# Mutating a nanobody against a Micrarchaeota nucleotidyltransferase

Target, a nucleotidyltransferase from Candidatus Mancarchaeum acidiphilum: MNTKVYIDDKLAEKWKELAMKRFGYGRGSISKAAEEALSMWVEKEQIVTTAFEKLKEAAIGEKNILALLLFGSYARKEPYHDIDIAIVIESNADKLKVLSIIESSVPEEPRFDFSIFNDMPMNMKSRVLNECIVIYNRKDYDLKEVSSDIIIKWSDIKPIIDSALV

Starting nanobody (VHH, 122 residues): QVQLVESGGGSVQAGGSLRLSCAASGSISSFFQQGWYRQAPGKQRELVAAIFLHGGLKYADFVKGRFTISRDNAKNTVYLQMNSLKPEDTAVYYCKARPVSPGGPSGNAAYWGQGTQVTVSS

Predicted complex (target, then binder):
Amino acid sequence: MNTKVYIDDKLAEKWKELAMKRFGYGRGSISKAAEEALSMWVEKEQIVTTAFEKLKEAAIGEKNILALLLFGSYARKEPYHDIDIAIVIESNADKLKVLSIIESSVPEEPRFDFSIFNDMPMNMKSRVLNECIVIYNRKDYDLKEVSSDIIIKWSDIKPIIDSALV
Amino acid sequence: QVQLVESGGGSVQAGGSLRLSCAASGSISSFFQQGWYRQAPGKQRELVAAIFLHGGLKYADFVKGRFTISRDNAKNTVYLQMNSLKPEDTAVYYCKARPVSPGGPSGNAAYWGQGTQVTVSS
Repeated sequence: MNTKVYIDDKLAEKWKELAMKRFGYGRGSISKAAEEALSMWVEKEQIVTTAFEKLKEAAIGEKNILALLLFGSYARKEPYHDIDIAIVIESNADKLKVLSIIESSVPEEPRFDFSIFNDMPMNMKSRVLNECIVIYNRKDYDLKEVSSDIIIKWSDIKPIIDSALV
Repeated sequence: QVQLVESGGGSVQAGGSLRLSCAASGSISSFFQQGWYRQAPGKQRELVAAIFLHGGLKYADFVKGRFTISRDNAKNTVYLQMNSLKPEDTAVYYCKARPVSPGGPSGNAAYWGQGTQVTVSS
């Protein structure tokens, strides 16, 4: 199958050079390198997809988890090193217990970074809510209303903070 | 503020054994997870074994009872006993630790060791 893609010139030049060194300077060396790279990428994304399902299942089983919010470069569909997850919990929840459950649910994907959303400063909460992909939302938790409240509160506070910065 | 140092890697013939150690240093009291991951050239880093805060264990399917993870809390050290080694076990083995820490905006950061090479020849 022929597929046309646009690649950064410097990356493409380096990729073709290394492909030829590995697979030879003949025809088909670029295709072999592309198939190897795409195969690795597909496998990696399948592991990530399975890991999100495992996270969702763990959250369903823990009553103190209200939502799981994917944020950061992965959520923005950018190149990423880590996969950032914010955990929204009940106000009286045992944070250590919640983190222990979540941390142990998906060790196969070591790039997850878990944070307790409730402990984030207001600017961070607003950013997470503006960019997140919702992995899990407990049915009785009105995430939309909570998000609107937080974003509005931050919009009221930010001008005050900005005017205090010289 | 956690540093992880792996040791115990090396070259061994198929069927042989190695014991990896991962010593943790810094301001630490406990860990949500400590574990071993491996990465072969051209492959993704993959779980080998993990031990969790309350003693639960997890092993990758390819381990098939050949490896054992253990922890010495007094020394802040995690071990991986590797028996019946195969050429496909050849990889750089990395120690991972996720310490229990007070909540912060970035949450609980994971720390990684520098890696130790394991080479299994046929």

The site covered a target helix around Lys95 to Ser104, the following loop with Pro107 and Glu108, a strand from Asp113 to Ile116, and nearby Asp119 and Met120. Numbering is sequential along each chain, with no antibody scheme. Each effect came from comparing predicted complexes, so structures and outcomes alike were computed, not measured.

## R98Y+N108P

Consider R98Y+N108P, which was predicted to bind far worse than the start. In CDR3, Arg98 had made a salt bridge with target Glu103 and a hydrogen bond to the backbone of target Phe112, while Asn108 only grazed the target. Tyrosine cannot replace that charge, and proline restricts the loop. Either may explain why no reliable pose emerged.

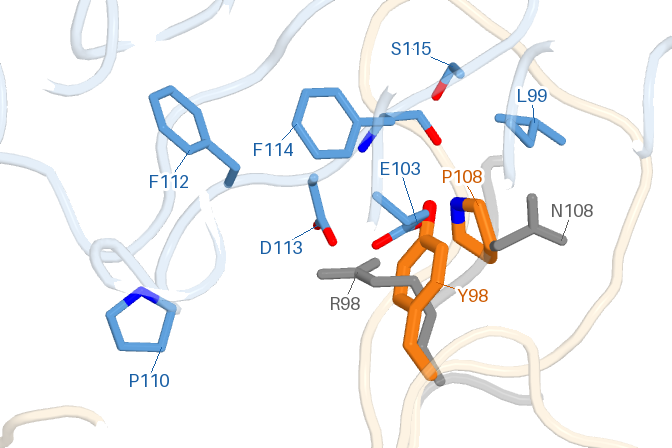
R98Y+N108P overlaid on the earlier pose near target Glu103 and Phe112, with old side chains gray, new ones orange and target residues blue. Each close-up shows one of several predicted models, with close polar atoms joined by dashes; some don't hold up in repeat predictions, and the text doesn't count them.

## F32N+R98P

Relative to the start, F32N+R98P made the predicted interaction much weaker. CDR1's Phe32 had rested on target Leu96, Leu99, Ser100 and Glu103. The mutant gave up both that ring and the binder's charge at 98, and could not be placed with confidence.

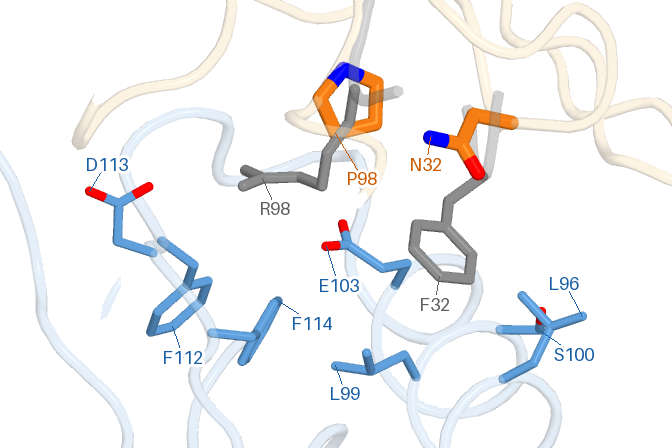
F32N+R98P overlaid on the earlier pose near target Leu96, Leu99 and Glu103.

## G104N+G107R

With G104N+G107R, modelled binding appeared enhanced, and this became the current lead. Neither new CDR3 side chain held a steady contact. The backbone hydrogen bond from binder 107 to target Ser115 disappeared, while binder Ser106 settled against target Asp119. Replacing two glycines may have steadied the loop, but the contacts explained little.

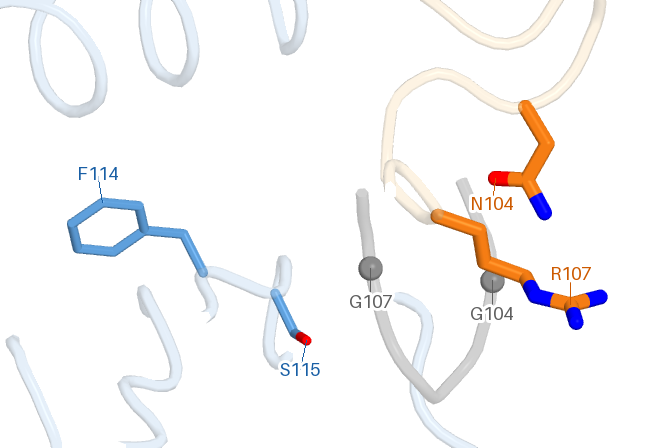
G104N+G107R beside target Phe114 and Ser115.

## F52R+S106Y

F52R+S106Y was predicted to worsen binding sharply, leaving no credible pose. CDR2's Phe52 had lain against target Ser104 and Pro107, and binder Ser106 against target Ile116 and Asp119. A charge at the first spot or bulk at the second could have been responsible.

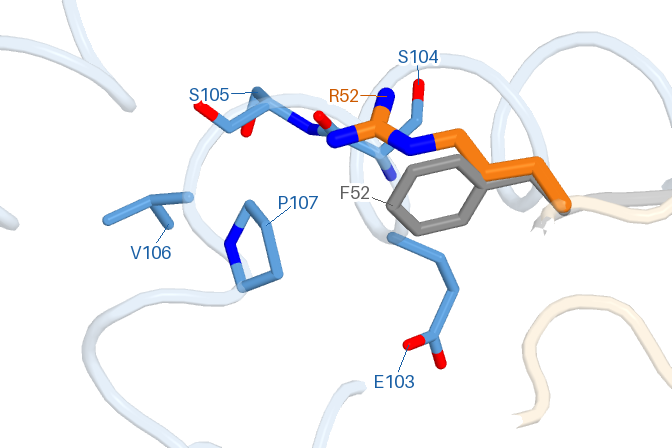
F52R overlaid on the earlier pose near target Ser104 and Pro107.

## R98Y+P105R

Against the current lead, R98Y+P105R made the computed interaction far weaker, with no dependable pose. Binder Arg98 had paired with both Glu103 and Asp113 of the target, whereas Pro105 in CDR3 merely brushed target Lys95 and Leu99. Losing the charge at 98 was again a likely cause, though not isolated.

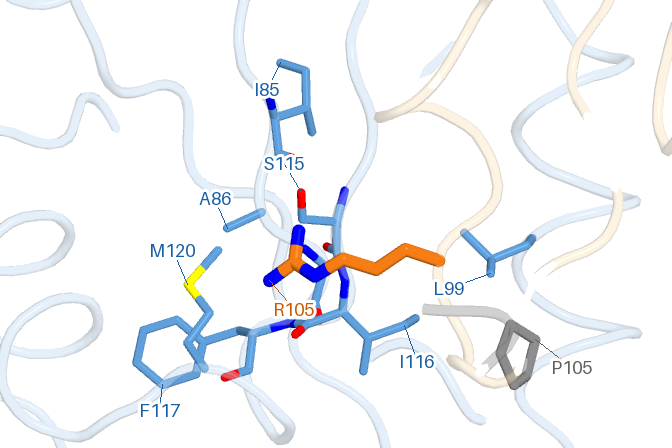
P105R overlaid on the earlier pose near target Leu99, Ile116 and Met120.

## S106A+N108T

With S106A+N108T, predicted binding appeared unaffected, so neither was kept. Binder Ala106 still touched target Asp119 and made a backbone hydrogen bond with target Ile116, which needs no serine hydroxyl. Binder Thr108 was as peripheral as the asparagine had been.

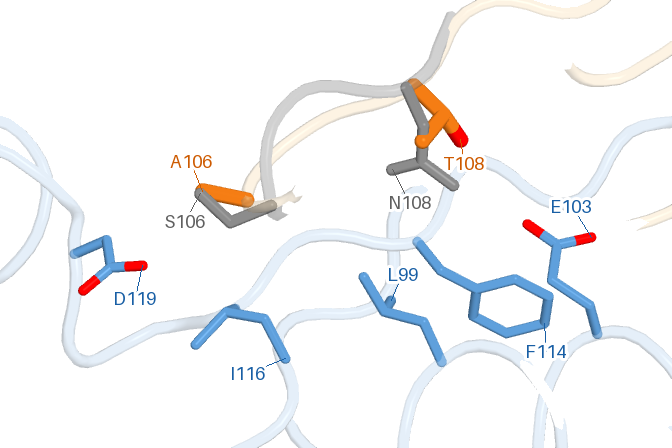
S106A+N108T near target Phe114, Ile116 and Asp119.

## F52Y

Consider F52Y, which improved predicted binding and joined the current lead. The pose shifted, and the ring left target Pro107 to lie along target Ser100, Glu103 and Ser104. Binder His54 gained a hydrogen bond to target Ser100, and framework Tyr37 traded its bond to the target's Pro107 backbone for one to Glu108. Binder Phe32 lost some packing. A hydroxyl-bearing ring plausibly suited this polar helix face, although it showed no hydrogen bond of its own.

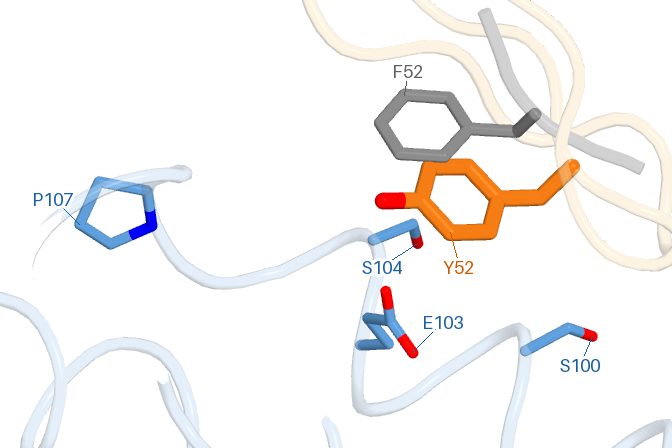
F52Y with target Ser100, Glu103, Ser104 and Pro107.

## F32Y+L57F+K58F

Relative to the current lead, F32Y+L57F+K58F weakened the predicted interaction greatly, and no pose was convincing. CDR2's Lys58 had donated hydrogen bonds to the backbone of target Glu103 and Val106, which a phenylalanine side chain cannot do. The mutant also put a hydroxyl on the binder ring facing target Leu99, while binder Leu57 had no steady contact to lose. The blame could not be divided.

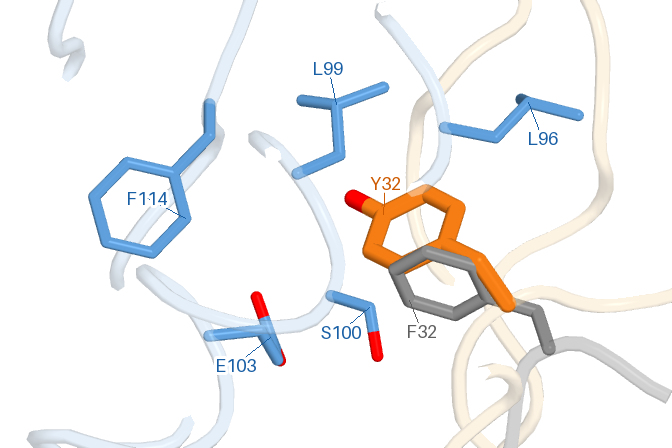
F32Y near target Leu96, Leu99 and Ser100.

## S106A

With S106A alone, computed binding appeared unchanged, and serine stayed. In this pose binder Ser106 had hydrogen-bonded to target Arg111 and the Phe114 backbone, whereas alanine only skimmed Arg111. Binder Arg107 also ceased to crowd that like-charged target residue, perhaps offsetting the loss.

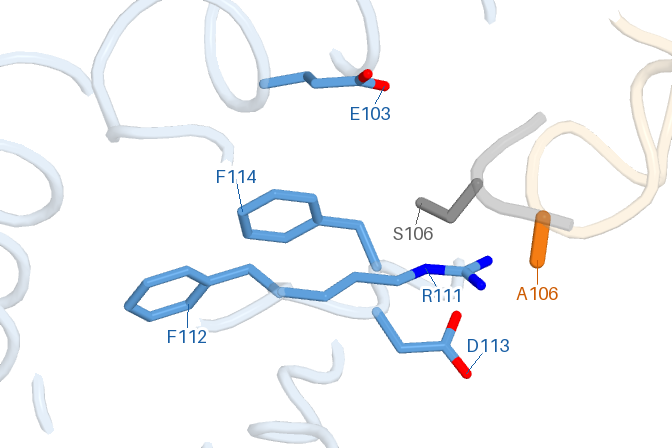
S106A near target Arg111 and Phe114.

## G56A+V100L

G56A+V100L was predicted to worsen binding and was dropped. In CDR3, Leu100 packed on target Leu96, which valine had barely reached, and CDR2's Ala56 brushed target Ser104. However, binder His54 lost its hydrogen bond to target Ser100, possibly outweighing the added packing.

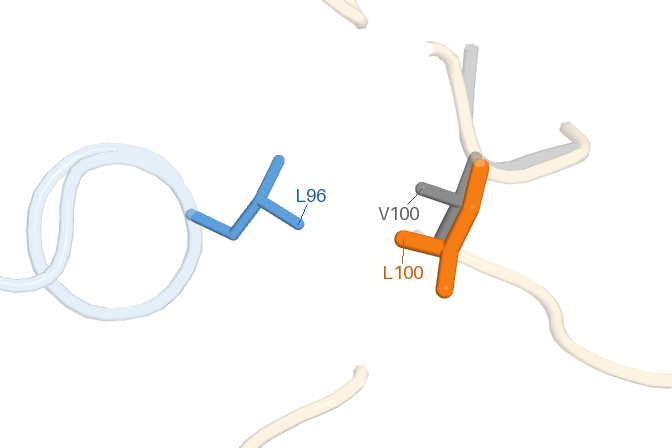
V100L beside target Leu96.

## F32W+R107Y

Compared with the current lead, F32W+R107Y made the modelled interaction much weaker. Binder Trp32 kept target Leu99 but exchanged Ser100 for Glu103. Binder Tyr107 held no steady contact, where arginine had formed a salt bridge with target Asp113. The pose moved and binder residues 104 to 106 lost contacts, suggesting that the larger ring, the missing charge or both had unseated CDR3.

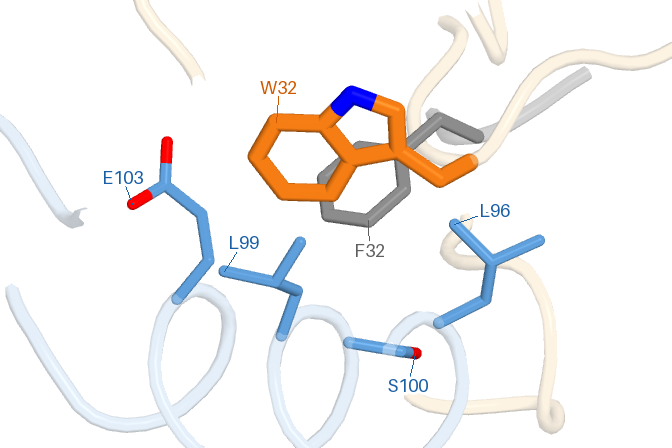
F32W near target Leu99, Ser100 and Glu103.

## V100L

With V100L alone, predicted binding appeared unaffected, so valine stayed. Leucine likewise barely reached target Leu96. Binder Pro105 gained contact with that residue, while binder Arg107 lost its salt bridge to target Asp113. The earlier decline therefore probably involved G56A, alone or in combination.

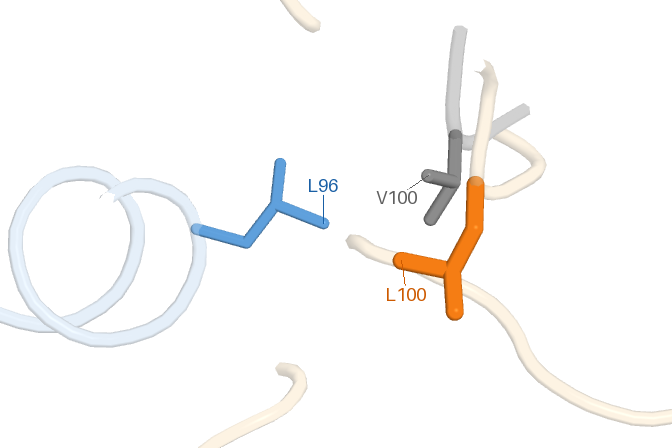
V100L next to target Leu96.

## F32H+R98K

Consider F32H+R98K, which was predicted to bind far worse. Locally it looked reasonable: binder His32 touched target Leu96, Leu99 and Ser100 and hydrogen-bonded to Glu103, and binder Lys98 preserved the Glu103 salt bridge. But the pose shifted, and binder residues 104 to 106 again lost contacts. A polar ring may have been a poor match for the target's leucines.

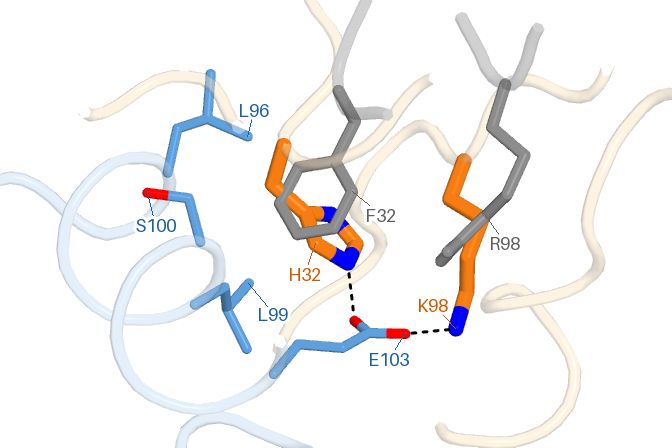
F32H+R98K near target Leu96, Leu99, Ser100 and Glu103.

## R98K+P99G+N108T

Relative to the current lead, R98K+P99G+N108T made the predicted interaction stronger, and all three were carried forward. Binder Lys98 kept the salt bridge to target Glu103, and binder Thr108 newly packed on target Leu99. Binder Gly99 made no steady contact but may have let CDR3 relax. Binder Phe32 regained target Leu96 and Glu103, and binder Pro105 moved from target Leu99 to Asp119. No single mutation could be credited, but lysine was evidently tolerated, casting suspicion on F32H in the previous mutant.

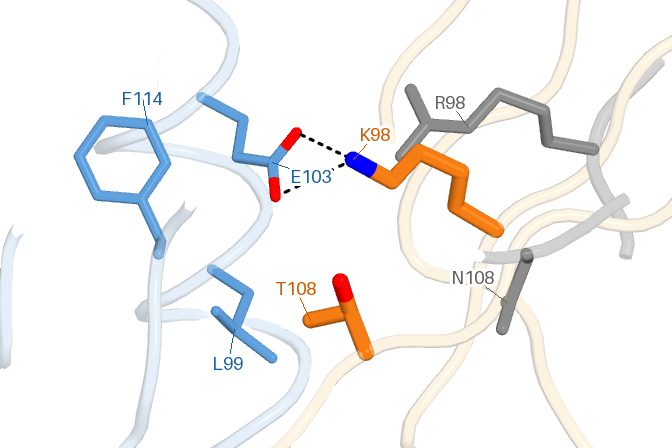
R98K and N108T near target Leu99, Glu103 and Phe114.

## Y52R

With Y52R, modelled binding appeared greatly diminished. Binder Arg52 hydrogen-bonded to the backbone of target Ser104 but gave up the ring's packing on target Ser100 and Glu103. The pose shifted, binder Leu53 lost target Leu96 and Ser100, and binder Tyr37 returned to target Pro107. A flexible, charged chain apparently could not seat CDR2 as a flat ring had.

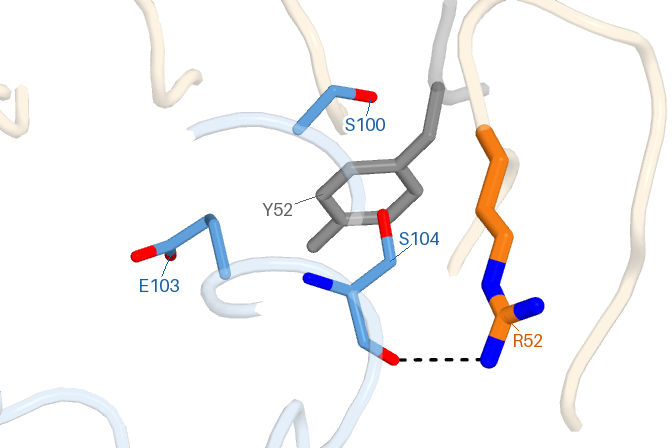
Y52R near target Ser100, Glu103 and Ser104.

## G56A+V100L+S106A

G56A+V100L+S106A was predicted to leave binding about the same and was not kept. Binder Leu100 packed on target Lys95 and Leu96, and binder Ala56 grazed target Ser104. Binder Ala106 retained serine's backbone bond to target Ile116 and its packing on Asp119 and Met120. The earlier cost of G56A+V100L thus seemed to depend on context.

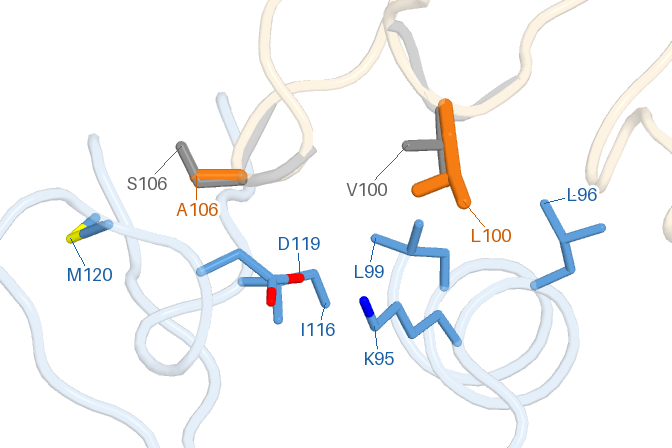
V100L and S106A near target Lys95, Leu96, Ile116 and Asp119.

## S30P+Y52W+S106K

Against the current lead, S30P+Y52W+S106K made the computed interaction far weaker. CDR1's Pro30 packed on target Leu96, binder Trp52 hydrogen-bonded to target Glu103, and binder Lys106 extended to target Pro121. Meanwhile binder Leu47 lost target Glu108, and binder Lys58 lost target Ser104. The larger ring may have displaced those neighbours, but the contacts did not explain so large a drop.

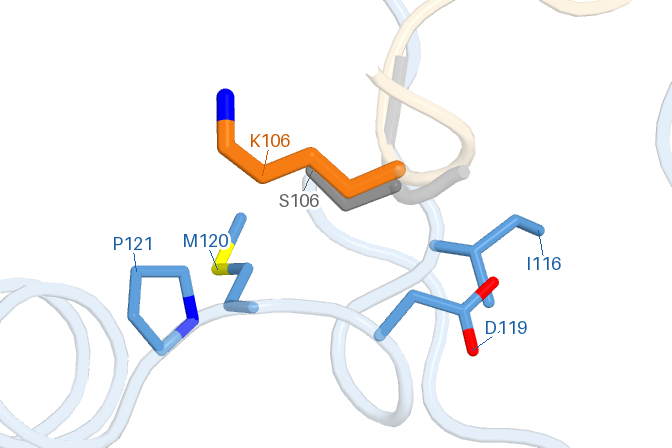
S106K near target Ile116, Asp119, Met120 and Pro121.

## What this target wants

The best design carried F52Y+R98K+P99G+G104N+G107R+N108T. It was predicted to bind far better than the start, with a confidently modelled interface.

Final sequence: QVQLVESGGGSVQAGGSLRLSCAASGSISSFFQQGWYRQAPGKQRELVAAIYLHGGLKYADFVKGRFTISRDNAKNTVYLQMNSLKPEDTAVYYCKAKGVSPGNPSRTAAYWGQGTQVTVSS

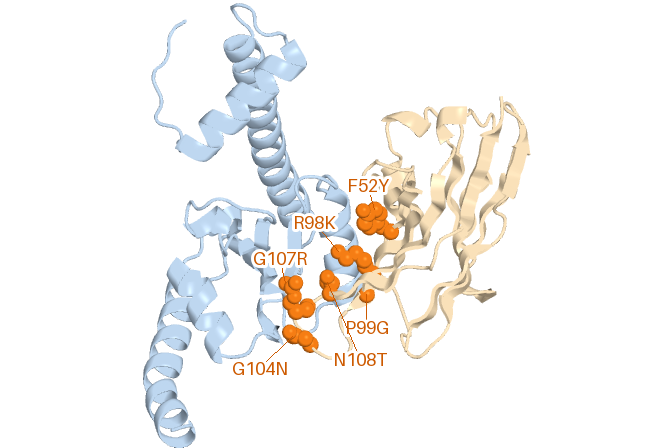
The final complex, with the target pale blue, the binder pale orange and side chains that differ from the start as orange spheres.

The predictions favored a firm hold on the target helix: binder Phe32 and Leu53 against its leucine patch, Tyr52 along its polar face, and arginine or lysine at binder 98 opposite target Glu103. Binder His54, Lys58 and Tyr37 added hydrogen bonds to target Ser100, the Val106 backbone and Glu108, respectively. In CDR3, they favored a small residue at 106, whose backbone paired with target Ile116, alongside Arg107 bonding to target Ser115 and Thr108 on target Leu99.

They argued most directly against arginine at binder 52. Replacing binder Phe32, removing the charge at 98, or putting a large residue at 106 always came with steep predicted losses, though always alongside other mutations. Extra bulk at binder 100 brought no predicted gain.